A minibinder against a Sce7726 family protein

The starting design was a helical minibinder of 74 residues that sat against its target, a Sce7726 family protein from Pseudomonadota, mainly through its third helix and the loop leading into it. All structures and outcomes described here were computed predictions, and none was measured in a laboratory.

Target sequence: MKIYSAAQLSALTRLFSATVFREMAKNGRSGLFRRLLEQTNLVECAGTRATVGDIFDSAFEILKVAGHRDEYIYRAAISHKVLLGTHSLRTASMLNEFRAGNCKADLVILNGTATVYEIKSERDTLARLANQVDNYKRVFAKVNVIASEGHVEGVLATVPGDVGVMCLSKRYQITTVRDAIDRPARICPVTVFESLRTGEATAILKAMDVIVPQVPNTQRHAVMRDLFAALDPATLHVEMVRTLKRTRDLAPLGELIDHLPASLQAAALSVSVRRVDHPRLVDAVSTPLHAAMTWN

Starting design: DIEERGISREDAERLQELLRRARKDESSEAELKEQYDLFMKYFPDRSDGYLFSGRLDNQTIDLILDEIDDYLAQ

Here is the predicted structure of the unmutated complex.
């Protein structure tokens, strides 16, 4: 059994950073990728025909092992097994780091309803968890915590019974410990309003047949807030999901996703890069490893 | 095209710094106000990225930073 040092695991984790991903998209190469790779043994273990993509897949397999996992592995599990596996980019969308009240939700899947997945990996503290789930309930009908096996009991002790609890098992499977209750009536319309882009808020009011008066810009926030405060929470939640699926649509990423190794699909779903850079990113990932070892 | 917006290098560097801090959720209230003013001066066509909380969403931050980074690297 191969034992990895903390420095080697850190380098493997950082291969999946937004910085590496963006450098490959922007420049067709990443000096950071090369420097991180030099801190590992992946080059020595690679076949003579290995590509950069093969390295990402190898790194991902190492990081999937229980005890090696960081947030990216949990994000990848949800992306592969829930978003892409159970749904599709045609029928569902995903929000990343979505501000809900005073917190940012790690992942939200939008498909008929809105389901939050808050990640508590093995190294995470649970200190903020009660506040996080309280804020997420103000915007989203379903709230799940997905945790390491070691955190499951602590999560159950911390969150209310209406919050779902899931576990990423040692075998890299998502198991349900407790189902989330789907409760759109509990959301706070004002908190929803504050989480929306200005165009999204206007579109929702129009779809709900609410007349938006023309007011001076100095009054617009207060008027819009008051209009939202009067909306039925469950009806608002349905229209919010419908609107966000359209305005935060990930279907345009389908072609990129199809051309990336599975290990990078979660990054593609969460790291924003320009569409014009997609071919360059695919080319970077296809680069022979020996050529990539000269990357600046 | 960022060059067509007439942004000075000084303003581009300052907006870059402010957006990087906002991306990390490290901005002060004063910094968020300064960011808004600079953003609206040069990128008013992307104001849909602002949330009613007064914060710019992460997707808009990332795309604008990509453009600014390219401009400043010239």
């Amino acid at each position: 059994m191969k034992i990895y040092s903390a420095a080697q695991l850190s380098a493997l984790t950082r291969l999946f950073s937004a910085t590496v991903f963006r450098e490959m998209a922007k420049n067709g190469r990443s000096g950071l990728f090369r420097r991180l790779l030099e801190q590992t043994n992946l080059v020595e273990c690679a076949g003579t025909r290995a590509t950069v993509g093969d390295i990402f897949d190898s790194a991902f397999e190492i990081l999937k092992v229980a005890g090696h996992r960081d947030e990216y592995i949990y994000r990848a599990a949800i992306s592969h097994k829930v978003l892409l596996g159970t749904h599709s980019l045609r029928t569902a969308s995903m929000l990343n780091e979505f501000r809900a009240g005073n917190c940012k939700a790690d992942l939200v899947i939008l498909n008929g309803t809105a389901t939050v997945y808050e990640i508590k990996s093995e190294r995470d503290t649970l200190a903020r968890l009660a506040n996080q789930v309280d804020n997420y309930k103000r915007v989203f009908a379903k709230v799940n915590v997905i945790a390491s096996e070691g955190h499951v009991e602590g999560v159950l002790a911390t969150v209310p019974g209406d919050v779902g609890v899931m576990c990423l098992s040692k075998r890299y499977q998502i198991t349900t410990v407790r189902d989330a209750i789907d409760r759109p009536a509990r959301i706070c319309p004002v908190t929803v309003f504050e989480s929306l882009r200005t165009g999204e808020a206007t579109a929702i009011l129009k779809a709900m047949d609410v007349i938006v008066p023309q007011v001076p810009n100095t009054q617009r926030h207060a008027v819009m807030r008051d209009l939202f405060a009067a909306l039925d929470p469950a009806t608002l939640h349905v229209e919010m999901v419908r609107t966000l699926k359209r305005t935060r649509d990930l279907a345009p990423l389908g072609e990129l996703i199809d051309h990336l190794p599975a290990s990078l699909q979660a990054a593609a779903l969460s790291v924003s890069v320009r569409r014009v850079d997609h071919p360059r990113l695919v080319d970077a990932v296809s680069t022979p490893l020996h050529a990539a070892m000269t990357w600046n | 095209d960022i060059e067509e917006r007439g942004i000075s290098r000084e303003d581009a560097e300052r907006l870059q710094e402010l957006l990087r801090r906002a991306r990390k959720d490290e901005s002060s209230e004063a910094e968020l106000k300064e960011q808004y003013d600079l953003f609206m001066k040069y990128f008013p066509d992307r104001s849909d990225g602002y949330l009613f909380s007064g914060r710019l969403d992460n997707q808009t931050i990332d795309l604008i930073l990509d453009e600014i980074d390219d401009y400043l690297a010239q």

In the binder's loop, Leu51, Phe52 and Ser53 lay along the target segment from Phe193 to Thr198, and Asp57 paired with target Arg197. Acidic side chains on the third helix faced target Arg22, Lys26 and Arg274. Earlier in the binder chain, Arg23 and Asp25 formed salt bridges with target Glu97 and Arg99, respectively.

The first design changed leucine 63 to methionine in the third helix, where the leucine rested against target Ser272. The edit was predicted to spare affinity for the target, and the starting design was retained. Methionine touched the same serine, suggesting that one hydrophobic side chain of about this size served as well as the other.

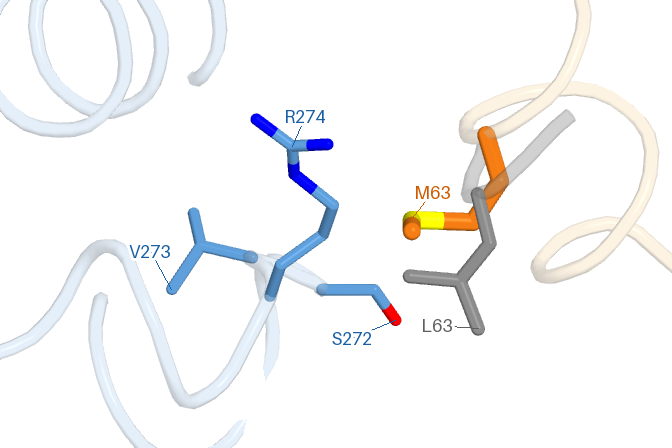
Leucine 63 to methionine near target Ser272, Val273 and Arg274, with the old side chain gray, the new one orange and the target's residues blue. In every panel, a dashed line is a polar contact in that particular model; the description keeps to bonds found in a majority of the models.

The second design changed aspartate 57 to arginine, at the loop position that formed a salt bridge with target Arg197. This left a far weaker predicted binder, which was set aside. It could not be placed reliably on the target, but a likely cause was that an attractive pairing had become a repulsion between arginines.

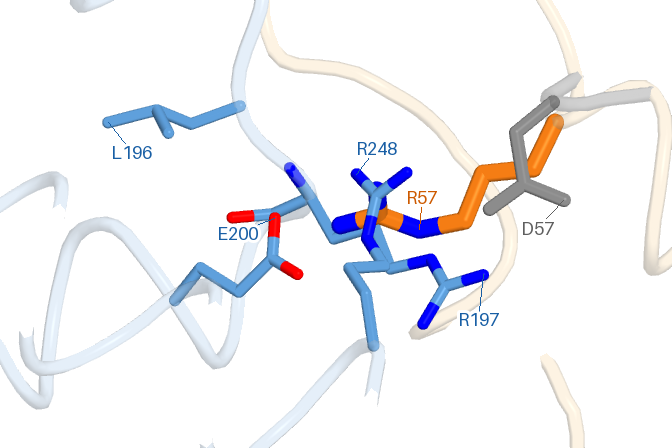
Aspartate 57 to arginine, overlaid on the earlier design's pose, with target Leu196, Arg197, Glu200 and Arg248.

The next design changed leucine 63 to lysine and aspartate 66 to tryptophan, both in the third helix. Leu63 touched target Ser272, while Asp66 paired with target Lys26 and Arg274 and lay near the like charge of target Asp277. Against the best design so far, the variant roughly tied on predicted affinity and was not kept. Lys63 found no lasting partner, and Trp66 lay against target Arg22, Lys26 and Val273. The new packing and the relief of repulsion may have offset the lost salt bridges.

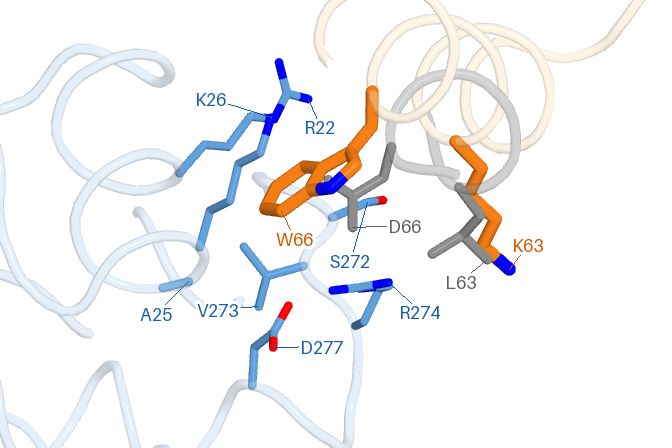
Leucine 63 to lysine and aspartate 66 to tryptophan, with target Arg22, Lys26, Ser272, Val273 and Arg274.

Asparagine 58 to aspartate altered a residue at the start of the third helix that hydrogen-bonded to target Glu97. As far as modelled binding went, the edit was neutral, and the asparagine stayed. Asp58 formed salt bridges with target Arg99 and Lys104 but also put a negative charge beside Glu97, so attraction and repulsion probably cancelled.

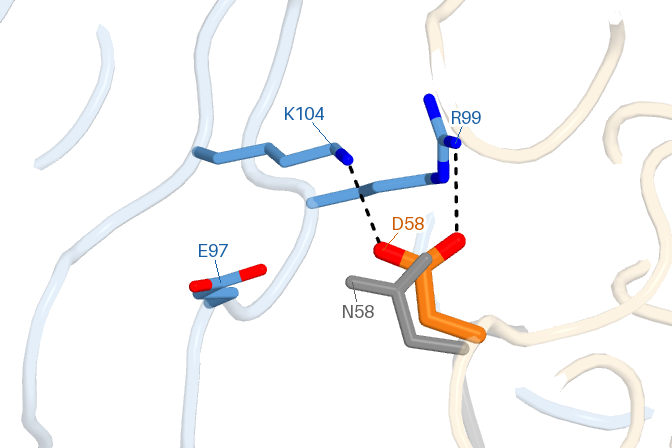
Asparagine 58 to aspartate among target Glu97, Arg99 and Lys104.

Aspartate 57 to glutamate was then combined with aspartate 69 to glutamine. Asp57 paired with target Arg197, whereas Asp69, late in the third helix, only grazed target Lys26. Here the edits kept predicted binding steady, and neither was carried forward. Glu57 preserved the salt bridge, and Gln69 made no persistent contact. The pairing with Arg197 apparently tolerated a longer acidic side chain.

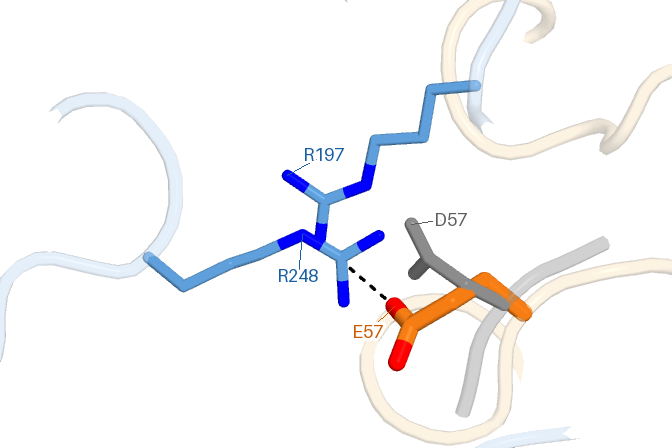
Aspartate 57 to glutamate, with target Arg197 and Arg248.

Another design changed phenylalanine 52 to proline and glutamine 59 to glutamate. In the loop, Phe52 nestled against target Phe193, Thr198, Ala201, His221 and Met224, and its backbone hydrogen-bonded to target Leu196 and His221. Gln59, in the third helix, hydrogen-bonded to target Arg197. In this variant the binder's predicted hold was far weaker, and the edits were dropped. No dependable bound arrangement emerged. Proline lacks an amide hydrogen and restricts the backbone, so it may have disrupted the loop's hydrogen bonding, although its effect could not be separated from that of Glu59.

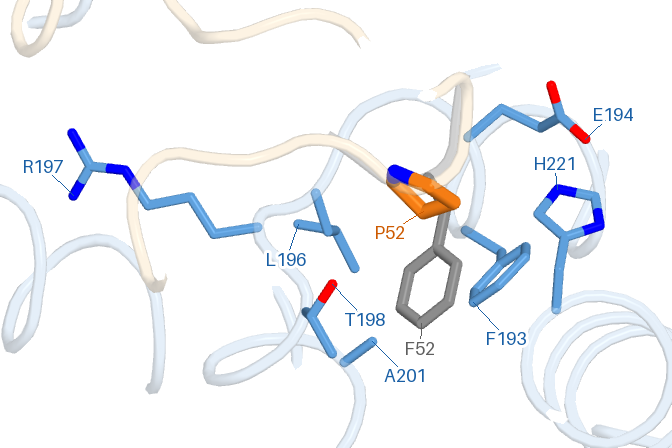
Phenylalanine 52 to proline, with target Phe193, Leu196, Thr198, Ala201 and His221.

Serine 53 to aspartate was tried with aspartate 69 to tryptophan. Ser53 lay against target Glu194, their backbones joined by a hydrogen bond, and Asp69 was at the fringe near target Lys26. The pair was predicted to compromise affinity and was discarded. The binder's position became uncertain. An acid beside Glu194 could have been repelled, but the bulky tryptophan might also have contributed.

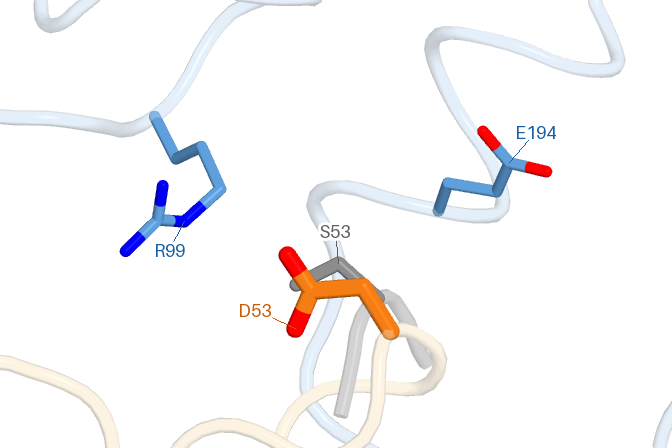
Serine 53 to aspartate, with target Arg99 and Glu194.

Leucine 51 to tryptophan changed a loop residue that leaned on target Leu196 and Arg197. The edit left a weaker binder in the prediction, so leucine was retained. There was no trustworthy placement from which to read new contacts. The large, rigid indole may simply not have fitted where the loop ran close to the target.

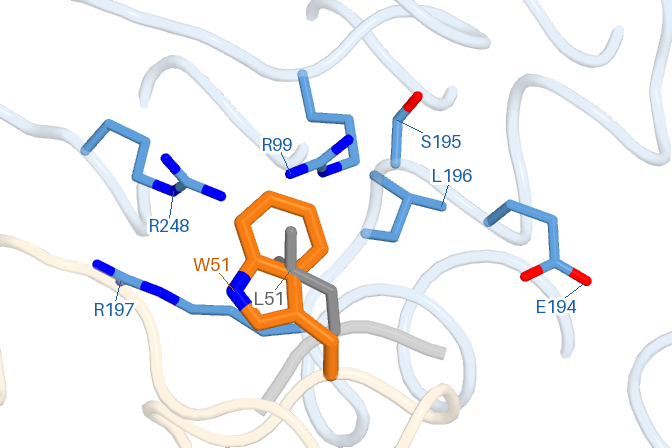
Leucine 51 to tryptophan, with target Glu194, Ser195, Leu196, Arg197 and Arg248.

Phenylalanine 52 to proline was next paired with serine 53 to asparagine, replacing the residues whose backbones bonded to target Leu196 and Glu194. Against the best design so far, this variant lost on computed affinity and was not adopted. Its binding mode was unresolved. Both designs containing Pro52 had now fared poorly, consistent with a need for an ordinary backbone there, though neither tested proline alone.

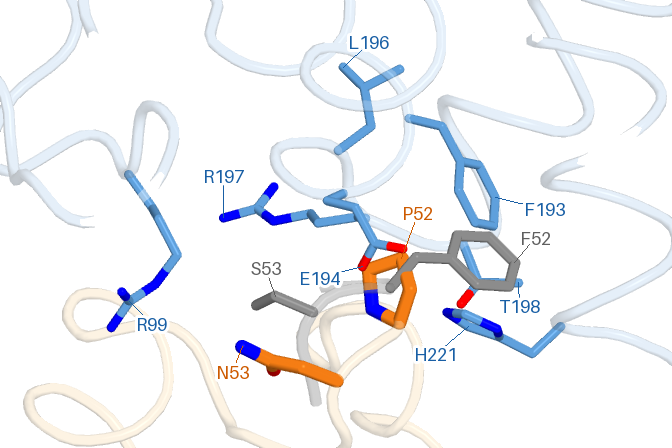
Phenylalanine 52 to proline and serine 53 to asparagine, with target Phe193, Glu194, Leu196 and His221.

A further loop design changed arginine 55 to glutamine and aspartate 57 to serine. Arg55 lay against target Arg99 despite their shared charge, and Asp57 paired with target Arg197. For predicted binding the combination was strongly detrimental, and it was rejected. The complex could not be modelled with confidence. As with arginine at position 57, loss of the acid was a plausible cause, although losing the packing of Arg55 may have mattered too.

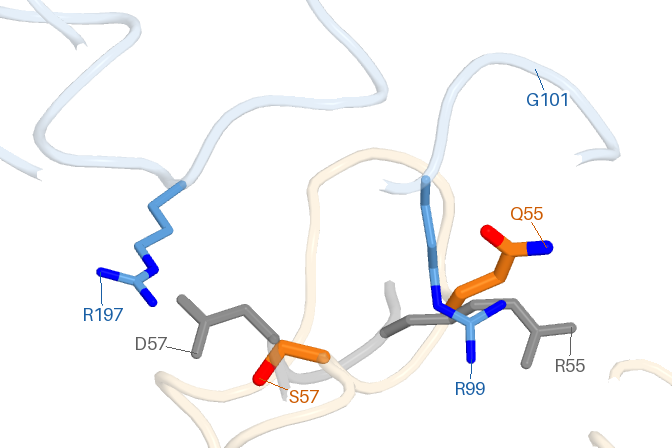
Arginine 55 to glutamine and aspartate 57 to serine, with target Arg99, Gly101 and Arg197.

Phenylalanine 52 to alanine was made alone, at the loop residue that contacted target Phe193, Thr198, Ala201, His221 and Met224. Here the edit raised predicted binding, and the variant became the best design so far. Ala52 touched target Phe193 and Glu194 and kept the backbone hydrogen bonds to Leu196 and His221, while binder Ser53 gained further backbone hydrogen bonding to Glu194. The smaller side chain may have let the loop settle more favorably. Despite its extensive contacts, the aromatic ring appeared dispensable, which suggested that any harm from proline had come through the backbone.

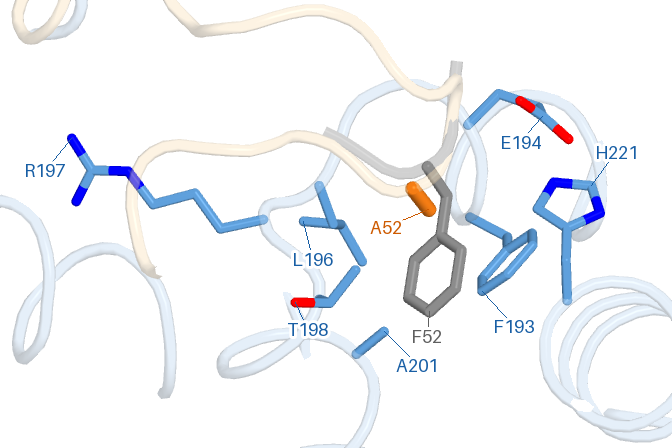
Phenylalanine 52 to alanine, with target Phe193, Glu194, Leu196, Thr198 and His221.

On the Ala52 background, aspartate 57 to glutamate was combined with glutamate 67 to aspartate. Asp57 paired with target Arg197, and Glu67, in the third helix, had no consistent target partner. In this variant the binder's modelled hold was stronger, and both edits were carried forward. Glu57 reached target Arg248 as well as Arg197, and Asp67 formed a salt bridge with target Arg274. Binder Leu63 and Asp66 also came to rest against Arg274, the latter adding a backbone hydrogen bond, while binder Asp70 lost its pairing with target Lys26. Fuller engagement of these arginines probably explained the gain. Neither edit could be credited alone, particularly as Glu57 had brought no gain in an earlier combination.

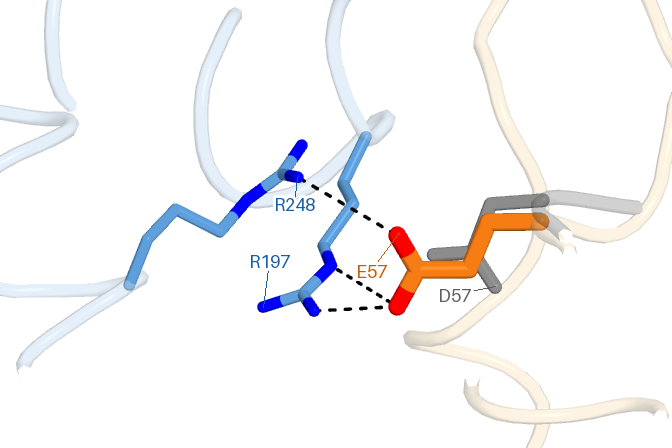
Aspartate 57 to glutamate beside target Arg197 and Arg248.

Serine 53 to histidine and aspartate 70 to phenylalanine were then introduced together. Ser53 made its backbone bond with target Glu194, and Asp70, in the third helix, now paired with target Arg274. The edits were predicted to compromise affinity severely and were not kept. His53 still touched Glu194 but without the backbone bond, and Phe70 lay against target Lys26. Binder Asp67 gained a salt bridge to Lys26, but Leu63 lost its packing and Asp66 its backbone bond with Arg274, and binder Arg55 no longer rested on target Arg99. Both the loop and the helix seemed to have loosened, with each edit's share unknown.

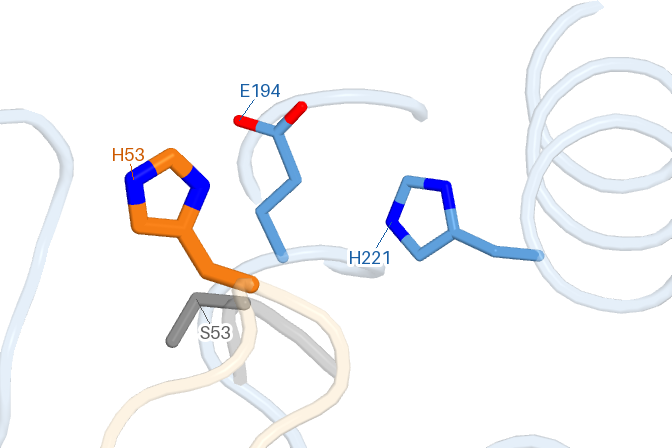
Serine 53 to histidine, with target Glu194 and His221.

Aspartate 25 to tyrosine changed a residue in the loop after the first helix, which by then formed salt bridges with target Arg99 and Lys104. The result was a weaker predicted binder, and the aspartate was retained. Tyr25 lay against Arg99 and hydrogen-bonded to it, but the salt bridges were gone, as was the contact between binder Arg55 and Arg99. A neutral ring was probably a poor substitute for a negative charge between basic residues.

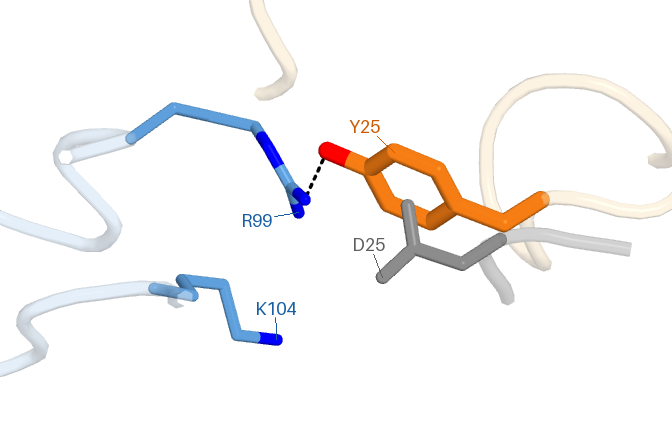
Aspartate 25 to tyrosine, with target Arg99 and Lys104.

The best design overall carried phenylalanine 52 to alanine, aspartate 57 to glutamate and glutamate 67 to aspartate. It was predicted to bind far better than the starting design, and its interface was modelled with confidence.

Final design: DIEERGISREDAERLQELLRRARKDESSEAELKEQYDLFMKYFPDRSDGYLASGRLENQTIDLILDDIDDYLAQ

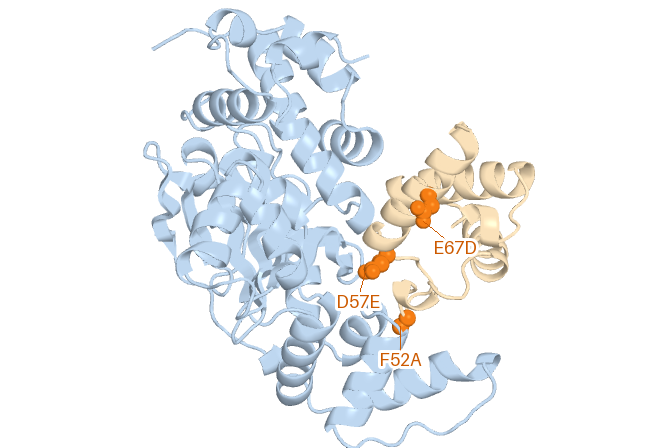
The final complex, with the target pale blue, the binder pale orange and the side chains that differ from the start as orange spheres.

Taken together, the predictions favored a binder loop at positions 50 to 53 whose backbone hydrogen-bonded to that of target Thr198, Leu196 and Glu194. Modest side chains suited it: leucine at 51, alanine at 52 and serine at 53. Tryptophan at 51 was disfavored, as were designs containing proline at 52 or aspartate, asparagine or histidine at 53, although those all carried a second edit.

Around this loop, the predictions favored acids facing the target's basic residues: binder Asp25 against Arg99 and Lys104, Glu57 against Arg197 and Arg248, and Asp67 and Asp70 against Arg274. Binder positions 58, 63 and 66 tolerated the replacements tried, without gain. The charges to preserve were those at 25 and especially 57, where both designs lacking the acid were predicted to bind far more weakly.